Q: What is the target?

A: A polymerase nucleotidyl transferase domain-containing protein from a bacterium of the Terrabacteria group, possibly just one domain of it. The site of interest spans a helix and neighboring strands. All structures and outcomes here are computed, and none has been tested experimentally.

Q: The target sequence is: MDPIVGDRLEEVAALCRAANIRRLDLFGSAALGTVDPETSDLDYVVDLGEYEPGVAMRYLRFAEALGTLFGRAVDLGTVPSIKDPTFKAEVDRTSRRIFGEQ

The starting antibody Fv is: VH: EVQLVESGGGLVRPGRSLRLSCTVSGFTSRTYIISWVRQAPGKGLEWISFIAKLRYIVTKEYAASVKGRFTISRDDSKNIAYLQMNSLKTEDTAVYYCTRFMFTASPGGVKIAMDVWGQGTTVTVSS VL: DIQMTQSPSSLSASVGDRVTITCRTSQDISDDLAWYQQKPGKAPKLLIFDASNLQTGVPSRFSGSGSGTVFTLTISSLQPEDFAAYYCQQYENSPFTFGQGTRLEIK

Where does it sit on the target?

A: It has no reliable predicted position. HC and LC denote its heavy and light chains, each numbered sequentially. Each mutant is compared with the parent sequence, the best design up to that point.

Q: Would E to K at LC position 92 make a stronger or a weaker candidate?

A: Neither; the predictions are about equivalent. The charge in CDR-L3 is reversed, but neither version settles on the target, so there are no contacts to compare.

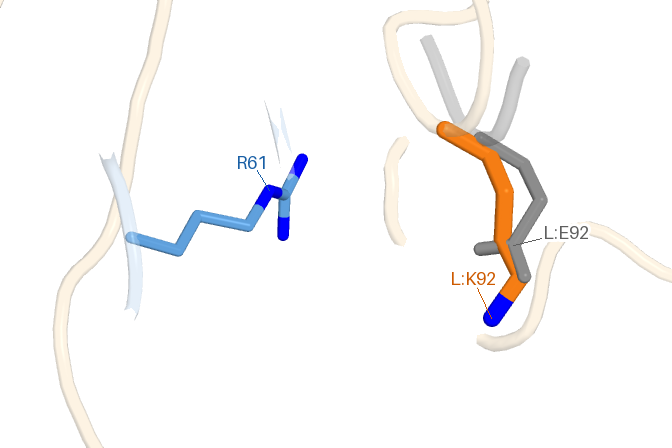
LC E to K at position 92 near target R61, with the old side chain gray, the new one orange and the target blue. The close-ups each come from a single predicted structure, whose polar contacts are dashed; the text counts only contacts that most of the models share.

Q: Take HC I to M at position 33, F to L at 101 and F to T at 103, plus LC F to Y at 96. Does the mutant hold on as well as before?

A: No, it is predicted to hold on less well. CDR-H3 gives up two aromatic rings, but with four mutations and no dependable pose, the cause is unclear.

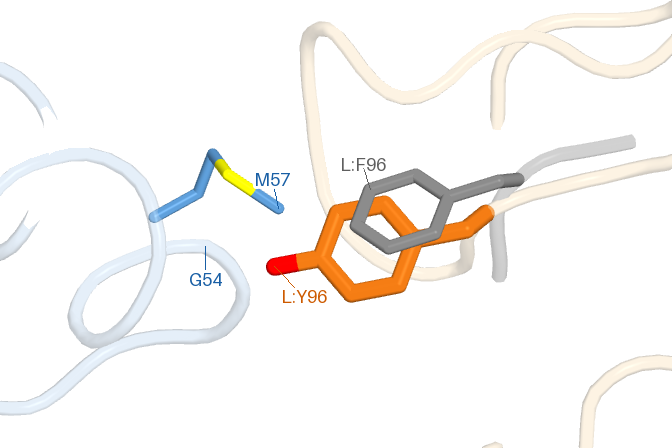
LC F to Y at position 96, with target G54 and M57.

Q: True or false: F to R at LC position 96 binds less tightly than the parent sequence.

A: True, as modelled. A charged side chain replaces a hydrophobic one in CDR-L3. The position may prefer something nonpolar, though the placement is too uncertain to show why.

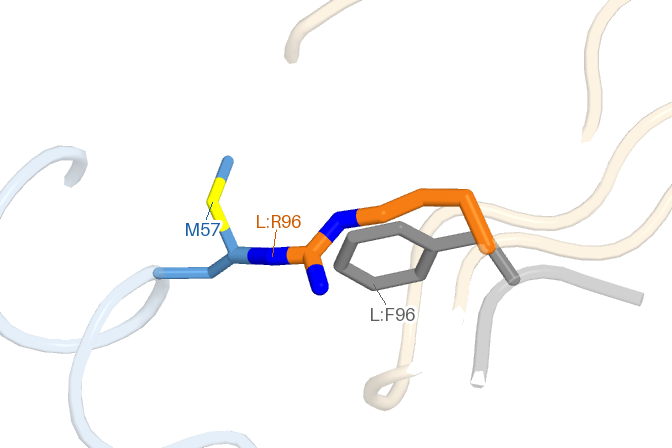
LC F to R at position 96, with target M57.

Q: Does N to D at LC position 93 reduce the hold?

A: No, the predicted hold is essentially unaffected. CDR-L3 gains a negative charge with little change in shape, and the pose stays unresolved.

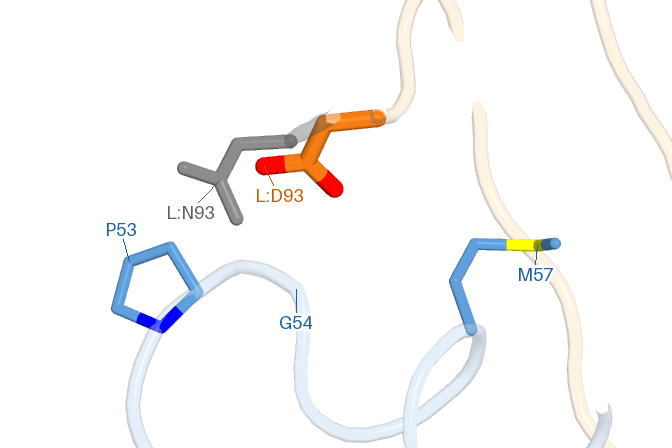
LC N to D at position 93, with target P53, G54 and M57.

Q: If we swap in HC A to L at position 52 and I to T at 57, does the binder hold on differently?

A: Not really, by prediction. One CDR-H2 residue grows and another becomes smaller and polar, without a trustworthy interface emerging.

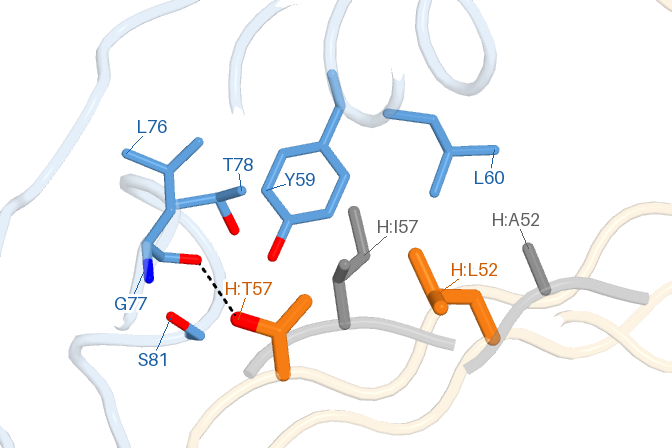
HC A to L at position 52 and I to T at 57, with target Y59, L60, L76, G77, T78 and S81.

Q: Gain, loss or no change from HC S to T at position 106 and G to D at 108?

A: No real change is predicted. These CDR-H3 mutations add a methyl group and a charge, and the binder's position remains uncertain.

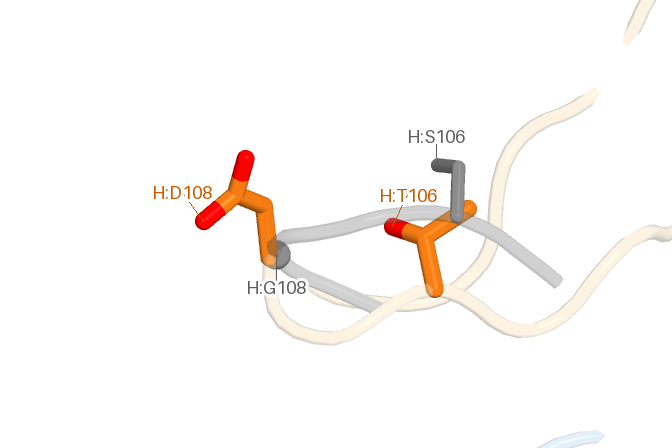
HC S to T at position 106 and G to D at 108, with no target residue close enough to draw.

Q: Consider HC R to K at position 55 and T to N at 104, with LC E to K at 92 and F to L at 96. Stronger or weaker?

A: Stronger, the prediction suggests, and all four carry forward into the parent sequence. A confident pose now appears. HC K55, in CDR-H2, packs against target D75 and forms a salt bridge with it. LC L96 rests against target M57, a natural pairing of nonpolar side chains. LC K92 only grazes target M57 and R61, while HC N104 makes no consistent contact. K92 alone changed little earlier, and no single mutation can be credited.

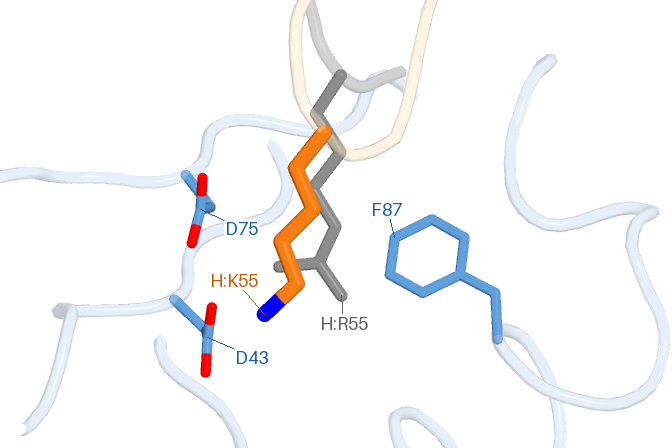
HC R to K at position 55, with target D43, D75 and F87.

Q: With F to D at HC position 50, does the binder still hold on as well?

A: Yes, about as well in the prediction, though the pose shifts. The CDR-H2 ring lay against target A56, M57 and L60, whereas the aspartate finds no lasting partner. HC A52, K55 and Y56 lose packing with target L60, D75 and F27, respectively. Meanwhile HC L54 reaches target L60, and HC Y56 hydrogen bonds to D75 and meets L76, which may compensate. The parent sequence stays.

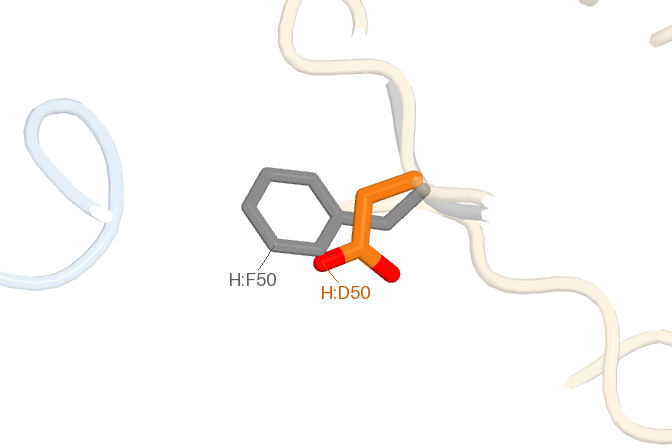
HC F to D at position 50, with the old binder laid onto the new pose and no target residue close enough to draw.

Q: True or false: LC D to N at position 32 with L to M at 96 binds less tightly.

A: False; predicted binding is roughly equal, and neither is kept. In CDR-L1, a salt bridge to target R61 becomes a hydrogen bond, while M96 covers target M57 as leucine did. Elsewhere, HC R30 pairs with target E64 and HC V110 meets A65, perhaps offsetting the lost charge pair.

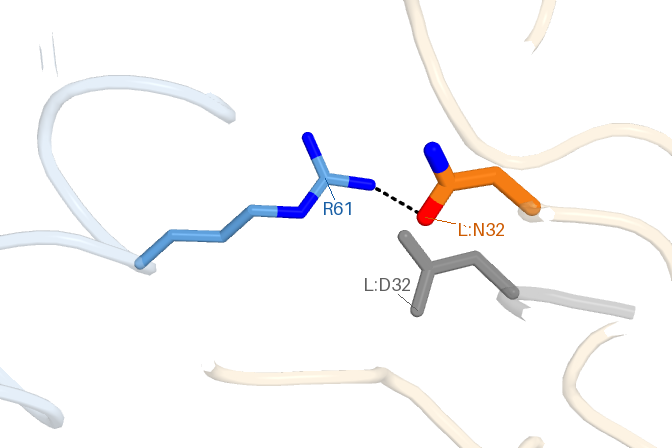
LC D to N at position 32, with target R61.

Q: Does HC A to N at position 52 with LC S to G at 94 reduce the hold?

A: Yes, the predicted hold drops sharply, and the confident pose disappears. HC A52 sat against target L60, and LC S94 brushed P53, G54 and M57. A larger polar group may fit poorly beside that leucine, or glycine may loosen CDR-L3; the two effects cannot be separated.

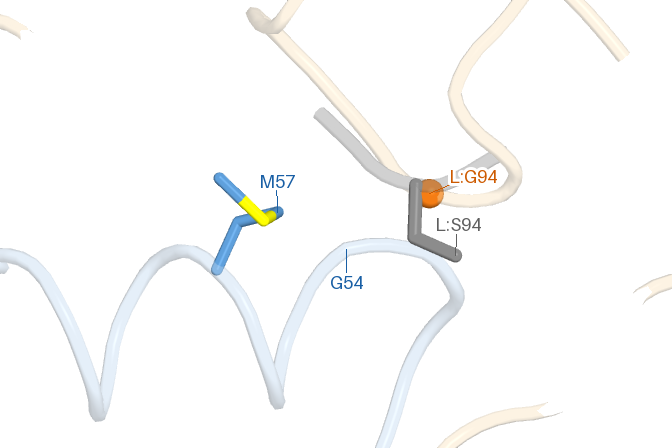
LC S to G at position 94, with target G54 and M57.

Q: If we swap in Y to D at LC position 91, is the hold any different?

A: Yes, it is predicted to hold on better, and this becomes the parent sequence. The CDR-L3 backbone already hydrogen bonds to target R61. Aspartate keeps that bond and adds a salt bridge to the same arginine, which plausibly explains the gain. HC V110 also meets target A65 and LC N93 meets P53, though HC K55 loses its salt bridge to D75.

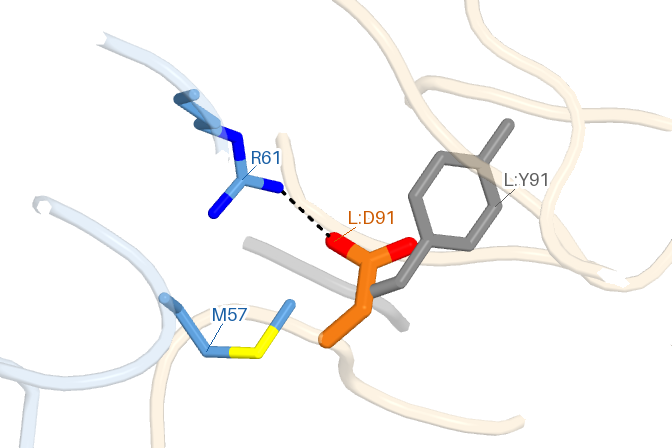
LC Y to D at position 91, with target M57 and R61.

Q: Gain, loss or no change from R to K at HC position 30?

A: No change to speak of is predicted, so arginine stays. This CDR-H1 residue seems peripheral: arginine skims target G67 and T68, and lysine skims E64. HC K55 regains its bridge to target D75 and HC Y56 meets G77, without evident benefit.

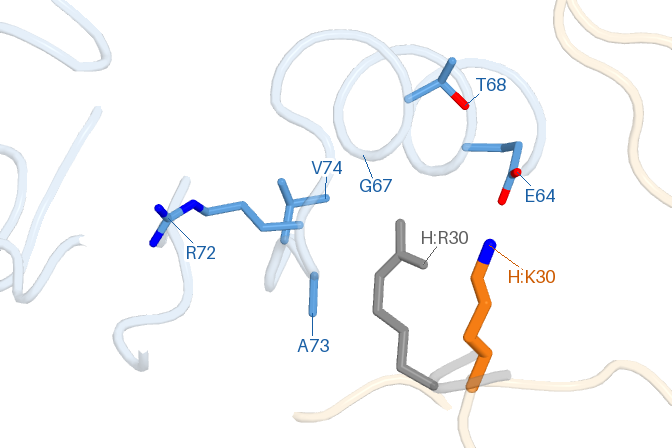
HC R to K at position 30, with target E64, G67, T68, R72, A73 and V74.

Q: Would Y to F at HC position 56 be stronger or weaker?

A: Neither; it is modelled as equivalent, and tyrosine stays. Both CDR-H2 rings nestle against target F27, D43, D75 and F87. Phenylalanine loses the hydrogen bond to D43 but adds G77, and the HC K55 salt bridge returns. The hydroxyl thus looks dispensable.

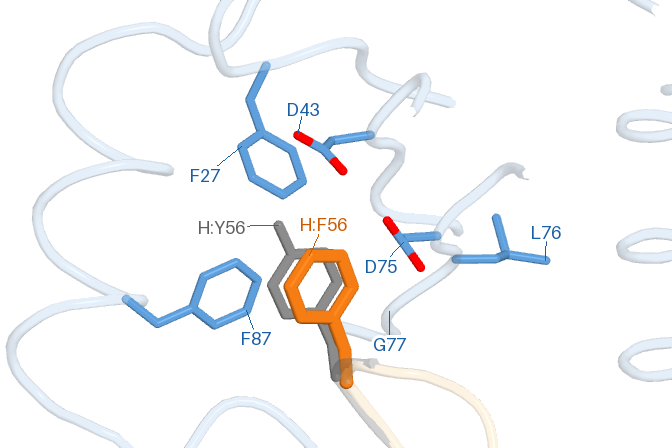
HC Y to F at position 56, with target F27, D43, D75, L76, G77 and F87.

Q: Does S to L at LC position 94 hold on as well as before?

A: Yes, just as well by prediction, and it is not carried forward. Serine only grazed target P53 and M57. Leucine packs against A56 and M57, and its backbone hydrogen bonds to that of P53. However, HC A52 loses target L60, and HC Y56 loses its packing and hydrogen bond with D43, so the changes may cancel.

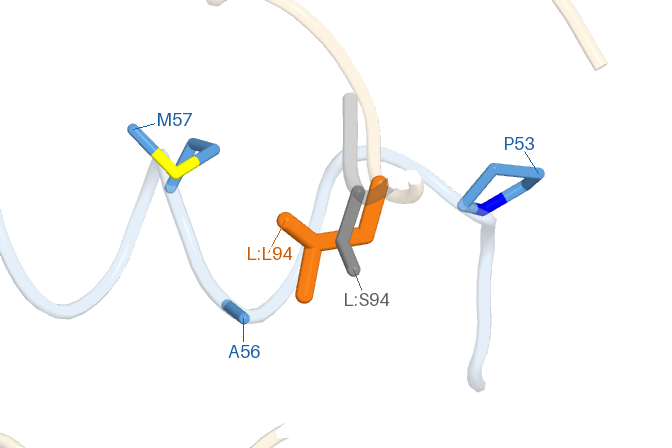
LC S to L at position 94, with target P53, A56 and M57.

Q: True or false: HC L to R at position 54 with I to V at 57 binds less tightly.

A: False; it is predicted to bind far more tightly, and both are kept. In CDR-H2, L54 touched only target Y59. The longer arginine retains that contact, reaches A63 and hydrogen bonds to the backbone of V74. The smaller V57 also keeps Y59, trading T78 and S81 for G77. HC Y56 gains target L76 and G77, and HC K55 again bridges to D75. The loop seems to fit the strand more closely, though neither mutation is isolated.

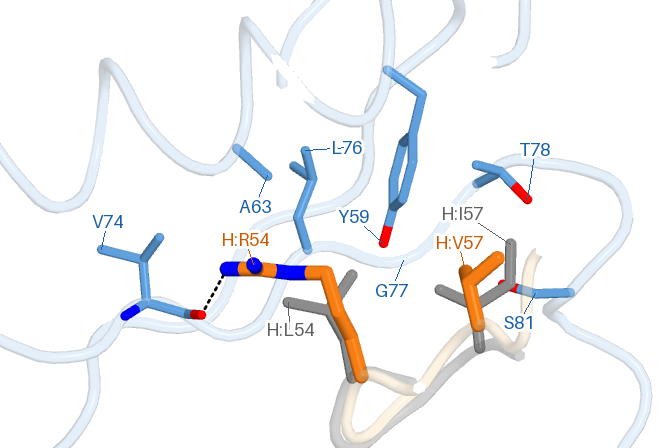
HC L to R at position 54 and I to V at 57, with target Y59, A63, V74, L76, G77, T78 and S81.

Q: Which design is best overall?

A: That last mutant, predicted to be far better than the start, with a confident interface. It carries HC R54, K55, V57 and N104, and LC D91, K92 and L96.

Its sequence is: VH: EVQLVESGGGLVRPGRSLRLSCTVSGFTSRTYIISWVRQAPGKGLEWISFIAKRKYVVTKEYAASVKGRFTISRDDSKNIAYLQMNSLKTEDTAVYYCTRFMFNASPGGVKIAMDVWGQGTTVTVSS VL: DIQMTQSPSSLSASVGDRVTITCRTSQDISDDLAWYQQKPGKAPKLLIFDASNLQTGVPSRFSGSGSGTVFTLTISSLQPEDFAAYYCQQDKNSPLTFGQGTRLEIK

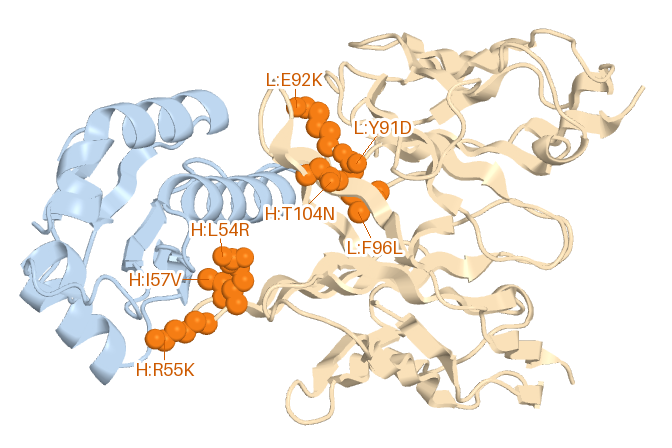
The final complex, with the target pale blue, the binder pale orange and side chains that differ from the start as orange spheres.

Q: What does this target want from a binder?

A: Along the helix, the predictions favor acidic LC D32 and D91 around target R61, and nonpolar cover for M57 and L60. That comes from leucine or methionine at LC 96 and from HC I33, F50 and A52, although F50 can be replaced with a shift in pose. HC F103, V110 and I112 add packing against target R61, E64 and A65.

Along the strand, they favor CDR-H2 with a long hydrogen-bond donor at 54 for the target V74 backbone, lysine at 55 facing D75, an aromatic ring at 56 against F27 and F87, and a compact nonpolar residue at 57 beside Y59.

They argue against arginine at LC 96, and against combining asparagine at HC 52 with glycine at LC 94. Extra contacts in one loop appear to offer little when another loop loses its own.